User: The target is an HD-GYP domain-containing protein from Bacillota.

Target sequence: MPYFINHCENVASYAVSMQGAVFDSALFMAGLFHDLGKMRIPYSILETRGVLTAEEYEVVKKHSHYGSWMLDKRSYSDKIIRAVLHHHERWDGNGYPGGLKGENIPLYSRILAVADSFDAMTAGRPYRRPLSQDAALAEIAVNAGTQFDPNVVEMFLLQMKQKGCRCS

Starting minibinder: MEEISIESLPEGDPDTLYLVLTLDGNPRIYRNANRRQLEELRRRHREEGDILLQFRPKSEEFRRQIFAAFKEEGGGRFTEESFRSLKI

In silico complex, binder last:
């Protein structure tokens, strides 16, 4: 199956699992659609195997704007639109598109950042070997307070331990 | 650019859902689309601005979550009819 089908489903699933027992439909939809804006990015850039040029990277960064705009044009709620717009902001303020820092980042965006990164690290890719779940969780934990909201990381680590159970 | 979806799945698979996001904010979900129906959905994407997404839900739980999310966040016209095959 194509990676994008699994990726969007996985991100949505991981995201809502961090919210406890009550199903958060807006967060689920934001997870499904977080990469929608890549439909507006040239495929040649998306398939680049090496390091992107600075110009190419600026083009890829626009997918968050494109995705939020595509949802806005279709009258989705501000919660979903902002979640998609800011899902690449970093807790330390060095992300995009707004350079938002800390709690100025929408909560849903902070949740999507962790879920997206975890799936990217653990999913099989044609050109990159996946990390084990434990290795990916360790990488996320090391980046708590810089890339990721530490409270969201704590919730995710707890959820993944409960799901995994100590059967290994 | 005329790219239709993030994901695509083989046509004719009974587990495949075709999610159509329209400019009126009332998304539709179809299943069991045949070749002619898929060409019409692709035409709508190219010419009318519809977004066509294909999903093959991993589980019945995930399928129910899709339905619940579109019922709550969609425009209010999501029903069981939304799972019927697209007519041409």
């Amino acid at each position: 199956m194509p990676y994008f089908i699994n990726h969007c489903e996985n991100v949505a699933s991981y995201a809502v699992s961090m919210q406890g027992a009550v199903f958060d439909s807006a967060l689920f939809m934001a997870g499904l659609f977080h990469d929608l804006g890549k439909m507006r990015i040239p495929y040649s850039i998306l398939e680049t195997r090496g390091v992107l040029t600075a110009e190419e990277y600026e083009v890829v960064k626009k997918h968050s704007h494109y995705g939020s705009w595509m949802l806005d044009k279709r009258s989705y709620s501000d919660k979903i639109i902002r979640a998609v717009l800011h899902h690449h902001e970093r807790w330390d303020g060095n992300g995009y598109p707004g350079g938002l820092k800390g709690e100025n980042i929408p909560l849903y965006s902070r949740i999507l950042a962790v879920a997206d990164s975890f799936d990217a690290m653990t999913a099989g890719r044609p050109y990159r070997r996946p990390l084990s779940q434990d290795a990916a969780l360790a990488e996320i934990a090391v980046n708590a307070g810089t890339q990721f909201d530490p409270n969201v990381v704590e919730m995710f680590l707890l959820q993944m331990k409960q799901k995994g159970c100590r059967c290994s | 650019m005329e790219e239709i979806s993030i994901e695509s799945l083989p046509e004719g698979d009974p587990d495949t859902l075709y999610l159509v996001l329209t400019l009126d904010g009332n998304p539709r979900i179809y299943r069991n689309a045949n070749r002619r129906q898929l060409e019409e959905l692709r035409r709508r994407h190219r010419e009318e601005g519809d977004i066509l997404l294909q999903f093959r839900p991993k589980s019945e739980e995930f399928r129910r979550q899709i339905f619940a999310a579109f019922k709550e966040e969609g425009g209010g016209r999501f029903t069981e009819e939304s799972f019927r095959s697209l007519k041409i």

Model: All structures and binding outcomes here come from computational prediction, not from measurement.

User: What do p.Leu9Glu, p.Gly25Asn and p.Glu73Asp do to the binder?

Model: Predicted binding is essentially unchanged, so the starting design remains the incumbent. In the binder's third helix, Asp73 keeps glutamate's hydrogen bonds to target Ser25 and the Ala26 backbone, though the shorter side chain loses Met29. In the loops, Asn25 gains a hydrogen bond to target Ser75, while Glu9 makes no steady contact.

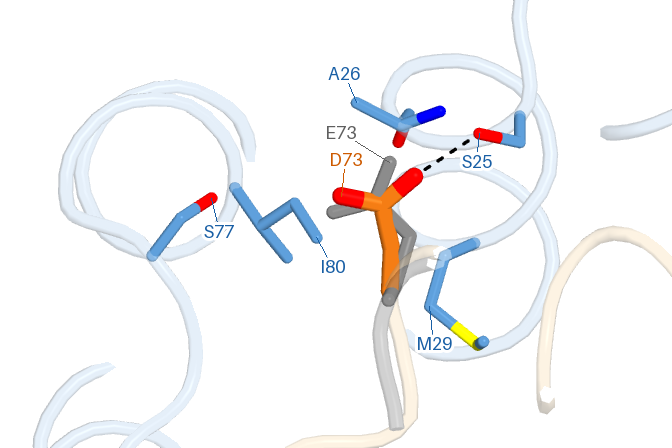
Position 73 in p.Glu73Asp beside target Ser25, Ala26 and Met29, with the old side chain gray, the new one orange and target residues blue. Throughout, dashed lines are the polar contacts of just the one model drawn; a bond that most other predictions lack is treated as absent in the text.

User: What about p.Gln65Glu with p.Phe70Glu, both in the third helix?

Model: This design is a much poorer predicted binder, with no reliable placement on the target. In the incumbent, Gln65 lies against target Phe23 and Phe28, and Phe70 against Met29 and Phe33. Burying carboxylates on these nonpolar surfaces is probably costly.

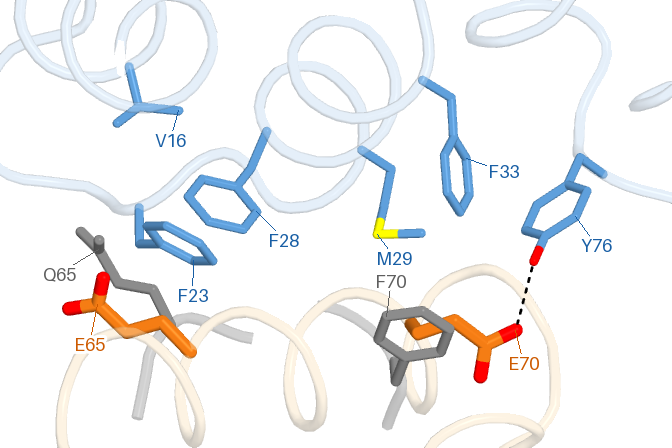
The mutations p.Phe70Glu and p.Gln65Glu with target Phe23, Phe28, Met29 and Phe33.

User: And p.Glu3Leu with p.Phe55Asp?

Model: They are predicted to destabilize the complex greatly. Phe55, on the third strand, rests against target Glu9 and Leu32, whereas Asp55 brings a negative charge close to that glutamate, which likely repels it. The binder shifts and loses its backbone hydrogen bonds to target Arg74. Position 3, in the first helix, has little contact either way.

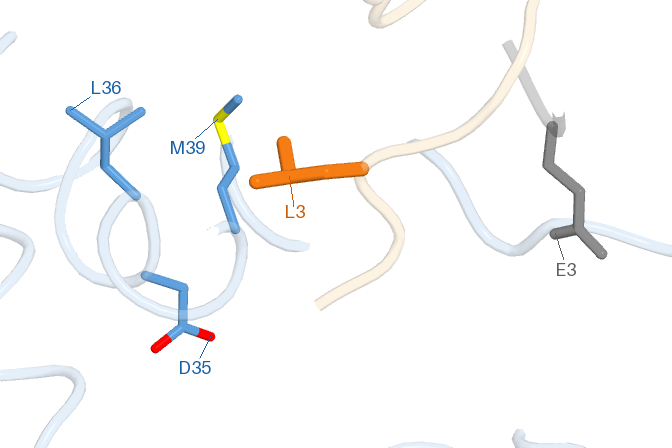
The mutation p.Glu3Leu with target Asp35, Leu36 and Met39, the old binder laid onto the new pose.

User: How do p.Ile51Gly and p.Lys58Ser fare?

Model: Predicted binding is weaker. Ile51, on the third strand, fits against target Leu36, Met39, Met70 and Arg74, and glycine has no side chain to fill that space. Loop residue 58 trades a hydrogen bond to target Asn10 for bonds to Glu9, and the binder moves. The lost nonpolar packing is a plausible cause.

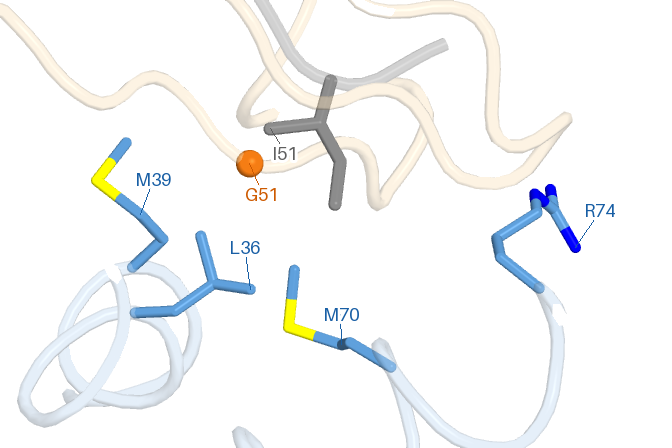
The mutation p.Ile51Gly with target Leu36, Met39, Met70 and Arg74.

User: What happens with p.Leu53Glu and p.Arg56Phe?

Model: The pair brings a large predicted loss, and the binder's position becomes uncertain. The incumbent's Leu53, also on the third strand, sits against target Phe33 and Leu36, an oily patch ill suited to a charge. Loop residue Arg56 only grazes target Ile5 and Glu9, so Glu53 is the likelier culprit.

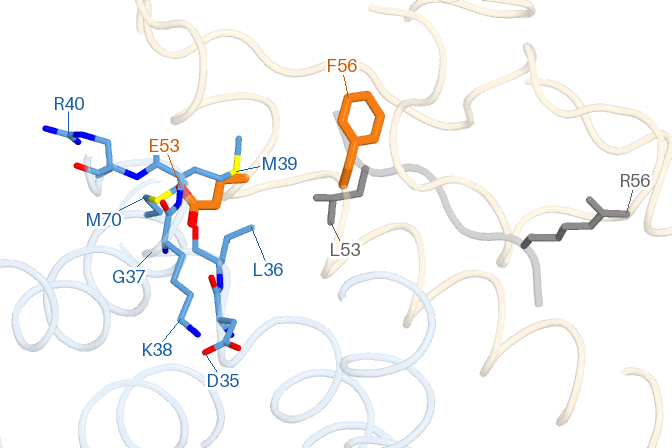
The mutations p.Leu53Glu and p.Arg56Phe, laid onto the earlier pose, with target Asp35, Leu36, Met39 and Met70.

User: And p.Ile6Val with p.Glu73Tyr?

Model: Predicted binding holds about level. Tyr73 still touches target Ser25 and Ala26 but gives up the hydrogen bonds and the contacts with Met29 and Ile80. The binder's Glu72 now bonds to target Ser25, which may compensate. Position 6, in the first helix, makes no lasting contact.

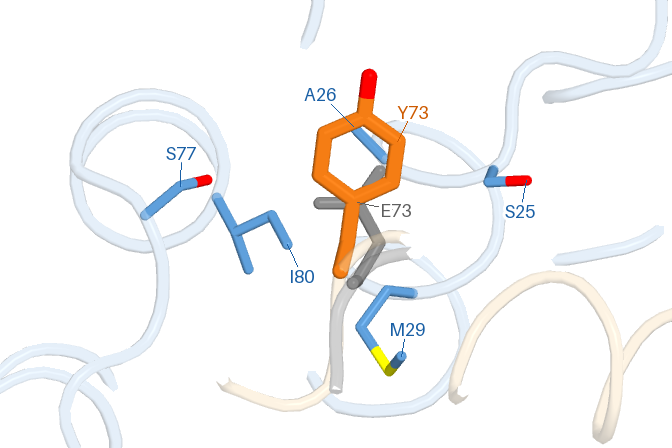
The mutation p.Glu73Tyr with target Ser25, Ala26, Met29 and Ile80.

User: What comes of p.Gly25Val, p.Phe70Trp and p.Glu73Phe?

Model: Together they are expected to hurt badly. Trp70 loses phenylalanine's hold on target Met29 and Phe33, and Val25 makes no steady contact. Phe73 lies against target Met29, Tyr76 and Ile80, and binder Leu21 loses its backbone bond to target Arg74. Since position 73 tolerates tyrosine, the bulky tryptophan is the stronger suspect.

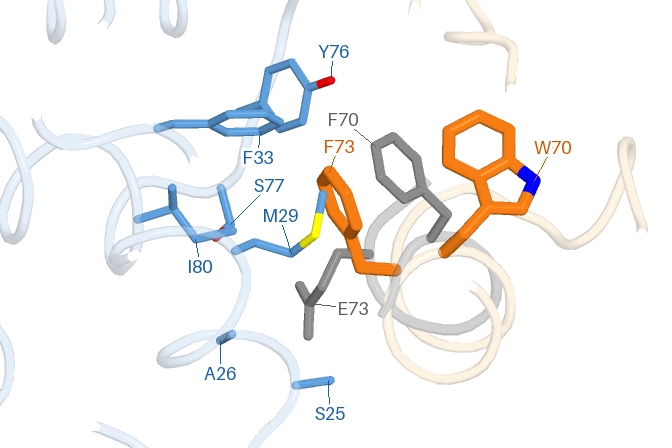
The mutations p.Glu73Phe and p.Phe70Trp with target Met29, Phe33, Tyr76 and Ile80.

User: How about p.Leu9Tyr, p.Gly25Leu and p.Phe62Trp?

Model: The result is a poorer predicted binder. In the third helix, Phe62 contacts target Glu9, Phe28 and Leu32. Trp62 loses Phe28 and the binder shifts, suggesting that the larger ring fits less well. Leu25 adds packing against target Arg74 and Ser75, while Tyr9 finds no stable partner.

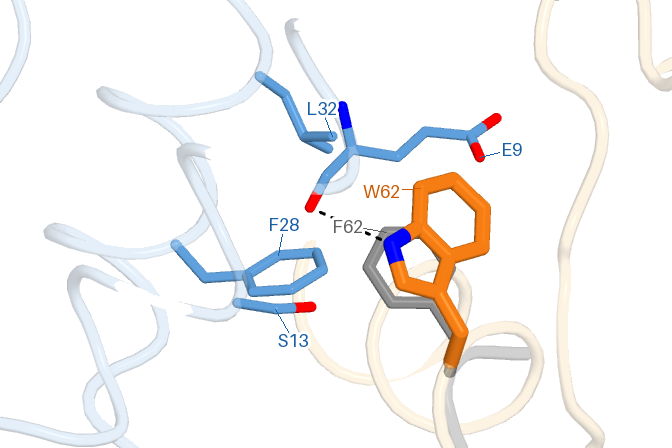
The mutation p.Phe62Trp with target Glu9, Phe28 and Leu32.

User: What do p.Lys58Arg, p.Ile66Val and p.Gly74Phe do?

Model: They give a large predicted gain, and this design becomes the incumbent. Arg58 keeps the hydrogen bond to target Asn10, packs against Asn6 and Glu9, and forms a salt bridge and a backbone hydrogen bond with Glu9. Arginine's broad, charged tip suits such a polar patch. Loop residue Phe74 reaches target Ser75 and Tyr76, where glycine had no steady contact, and Val66 retains target Phe28.

The binder also resettles, bringing its Leu21, Leu23 and Phe55 against target Leu36, Lys73 and Ile5, respectively. No single mutation can be given the credit.

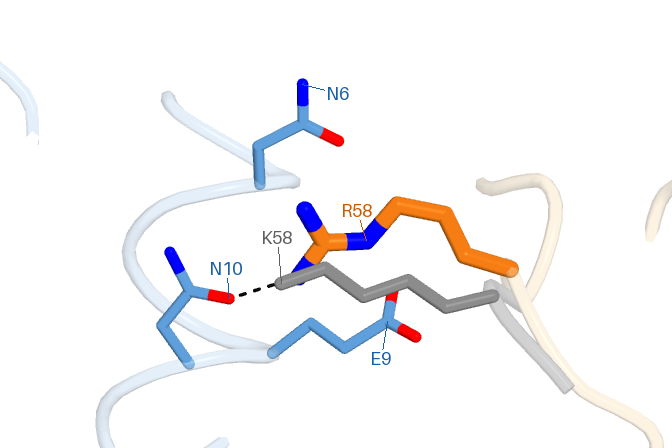
The mutation p.Lys58Arg with target Asn6, Glu9 and Asn10.

User: On that background, what about p.Phe55Ile, p.Gln65Leu and p.Glu73Gln?

Model: There is no appreciable change in predicted binding, so the incumbent stays. Ile55 only brushes target Ile5, and Leu65 covers target Phe23 and Phe28 as glutamine does. Gln73 hydrogen bonds to target Ser25 and Ser77, suggesting that a negative charge is dispensable here.

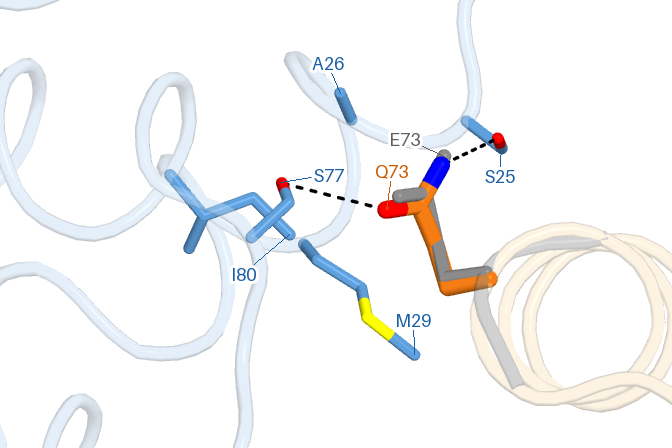
The mutation p.Glu73Gln with target Ser25, Ala26, Met29 and Ser77.

User: And p.Ala68Arg with p.Glu73Gln?

Model: This design is about as good a predicted binder as the incumbent and is not carried forward. Arg68, in the third helix, leans on target Phe23, which alanine hardly reaches. Gln73 keeps the packing and the bond to target Ser25, but not the bond to the Ala26 backbone.

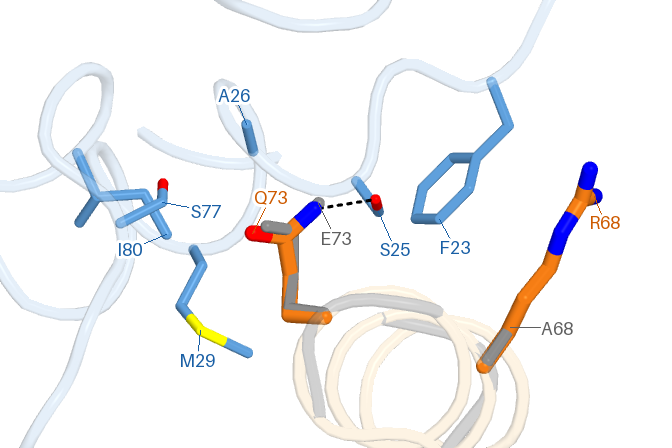
The mutations p.Glu73Gln and p.Ala68Arg with target Phe23, Ser25, Ala26 and Met29.

User: What follows from p.Thr22Glu and p.Glu73Lys?

Model: Predicted binding is far weaker. Lys73 leaves target Ser25 and Ala26 for Met29 and Tyr76, and binder Leu21, Arg58 and Phe62 each lose some packing. A positive charge may suit this site poorly, since acidic and neutral residues can be tolerated. However, Glu22 may contribute, although this loop position only skims target Arg74 before and after.

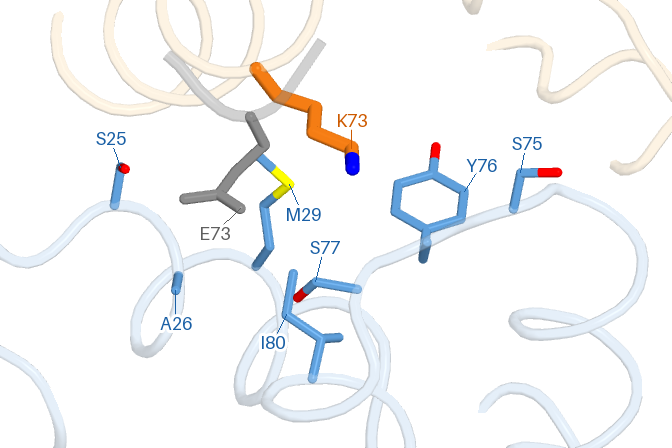
The mutation p.Glu73Lys with target Ser25, Ala26, Met29 and Tyr76.

User: How do p.Leu21Ile, p.Gln65Arg and p.Arg77Gln compare?

Model: They are predicted to destabilize the complex markedly. On the first strand, Ile21 keeps target Phe33 and touches Arg74 and Tyr76, but loses Leu36 and the backbone bond to Arg74. Branching near the backbone may disturb that fit. Arg65 still covers target Phe23 and Phe28, and loop residue 77 loses only a faint contact with target Ser75.

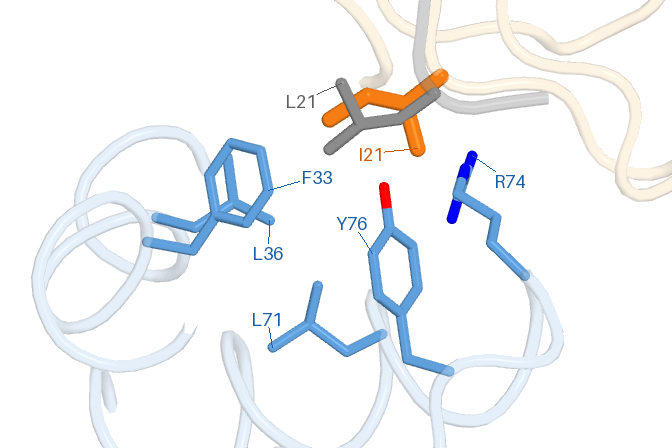
The mutation p.Leu21Ile with target Phe33, Leu36, Arg74 and Tyr76.

User: What about p.Leu23Val and p.Ala69Leu?

Model: The predicted loss is large. The shorter Val23 largely withdraws from target Lys73 and Arg74, which the loop's leucine lies against. In the third helix, Leu69 meets target Phe23, Ser25 and Phe28 as alanine does, but its bulk may nudge the binder, as Arg58 loses packing with target Asn6 and Glu9.

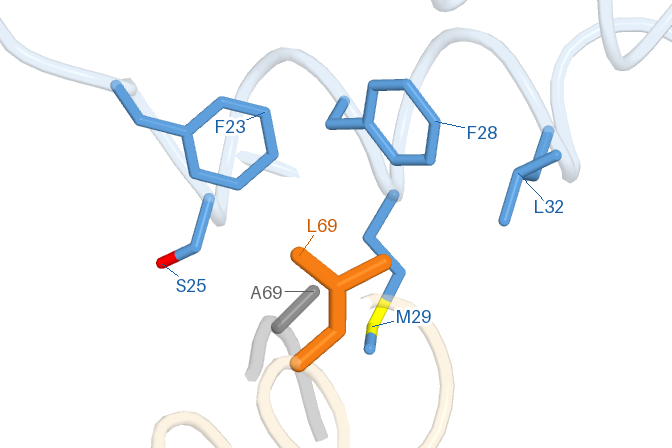
The mutation p.Ala69Leu with target Phe23, Ser25 and Phe28.

User: And p.Glu2Pro, p.Arg58Asn and p.Phe70Ile?

Model: This is a far poorer predicted binder. Asn58, short and uncharged, loses the salt bridge to target Glu9 and the contacts with Asn6 and Asn10. Ile70 keeps target Met29 but not Phe33. Both losses probably matter more than Pro2, in the first helix, giving up a glancing contact with target Met39.

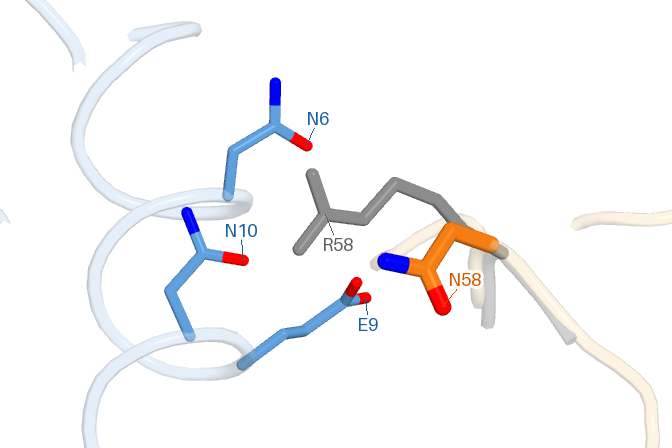
The mutation p.Arg58Asn with target Asn6, Glu9 and Asn10.

User: What do p.Arg31Ser and p.Phe67Tyr do?

Model: Predicted binding is stronger, making this the new incumbent. Neither position 31, on the second strand, nor 67, in the third helix, steadily touches the target before or after. Arg58 gains a hydrogen bond to the backbone of target Asn6, but the contacts do not explain how the mutations help.

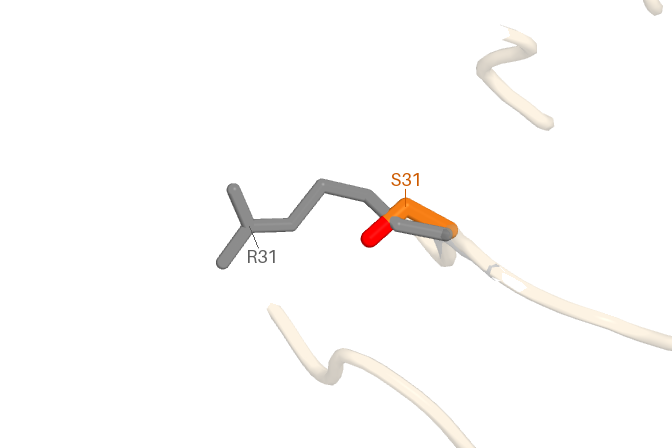
The mutation p.Arg31Ser, with no target residue near enough to draw.

User: Which design is best overall?

Model: The last one, which carries p.Arg31Ser, p.Lys58Arg, p.Ile66Val, p.Phe67Tyr and p.Gly74Phe. It is a far better predicted binder than the start, with a confidently modelled interface.

Final sequence: MEEISIESLPEGDPDTLYLVLTLDGNPRIYSNANRRQLEELRRRHREEGDILLQFRPRSEEFRRQVYAAFKEEFGGRFTEESFRSLKI

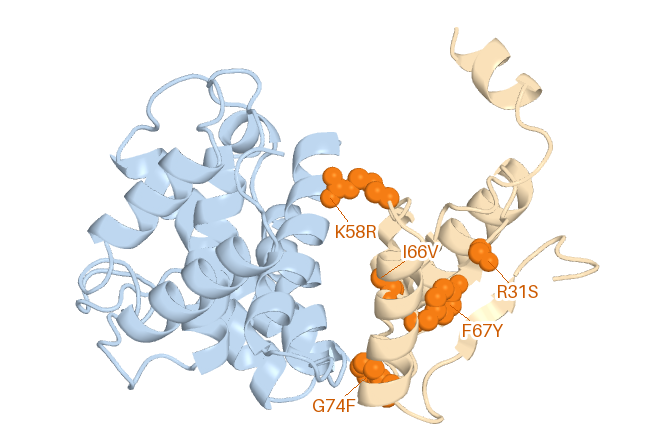
The final complex, with the target pale blue, the binder pale orange and side chains that differ from the start as orange spheres.

User: What does this target want from a binder?

Model: The predictions favor close nonpolar packing, though every inference comes from combined mutations. Binder Leu21, Ile51 and Leu53 cover the patch around target Phe33, Leu36 and Met39. Binder Phe62, Val66, a small Ala69 and Phe70 cover the patch around target Phe28 and Met29.

Around these, the predictions favor arginine at 58 for target Glu9 and Asn10, an aromatic ring at 74 for target Tyr76, and leucine at 23 for target Lys73 and Arg74. Backbone hydrogen bonds from binder residues 21 and 49 also hold target Arg74. Position 73 accepts glutamate, aspartate, glutamine or tyrosine.

They disfavor acids at 53, 55 and 70, tryptophan at 62 or 70, isoleucine at 21 or 70, leucine at 69, lysine at 73, and shorter side chains at 23, 51 and 58.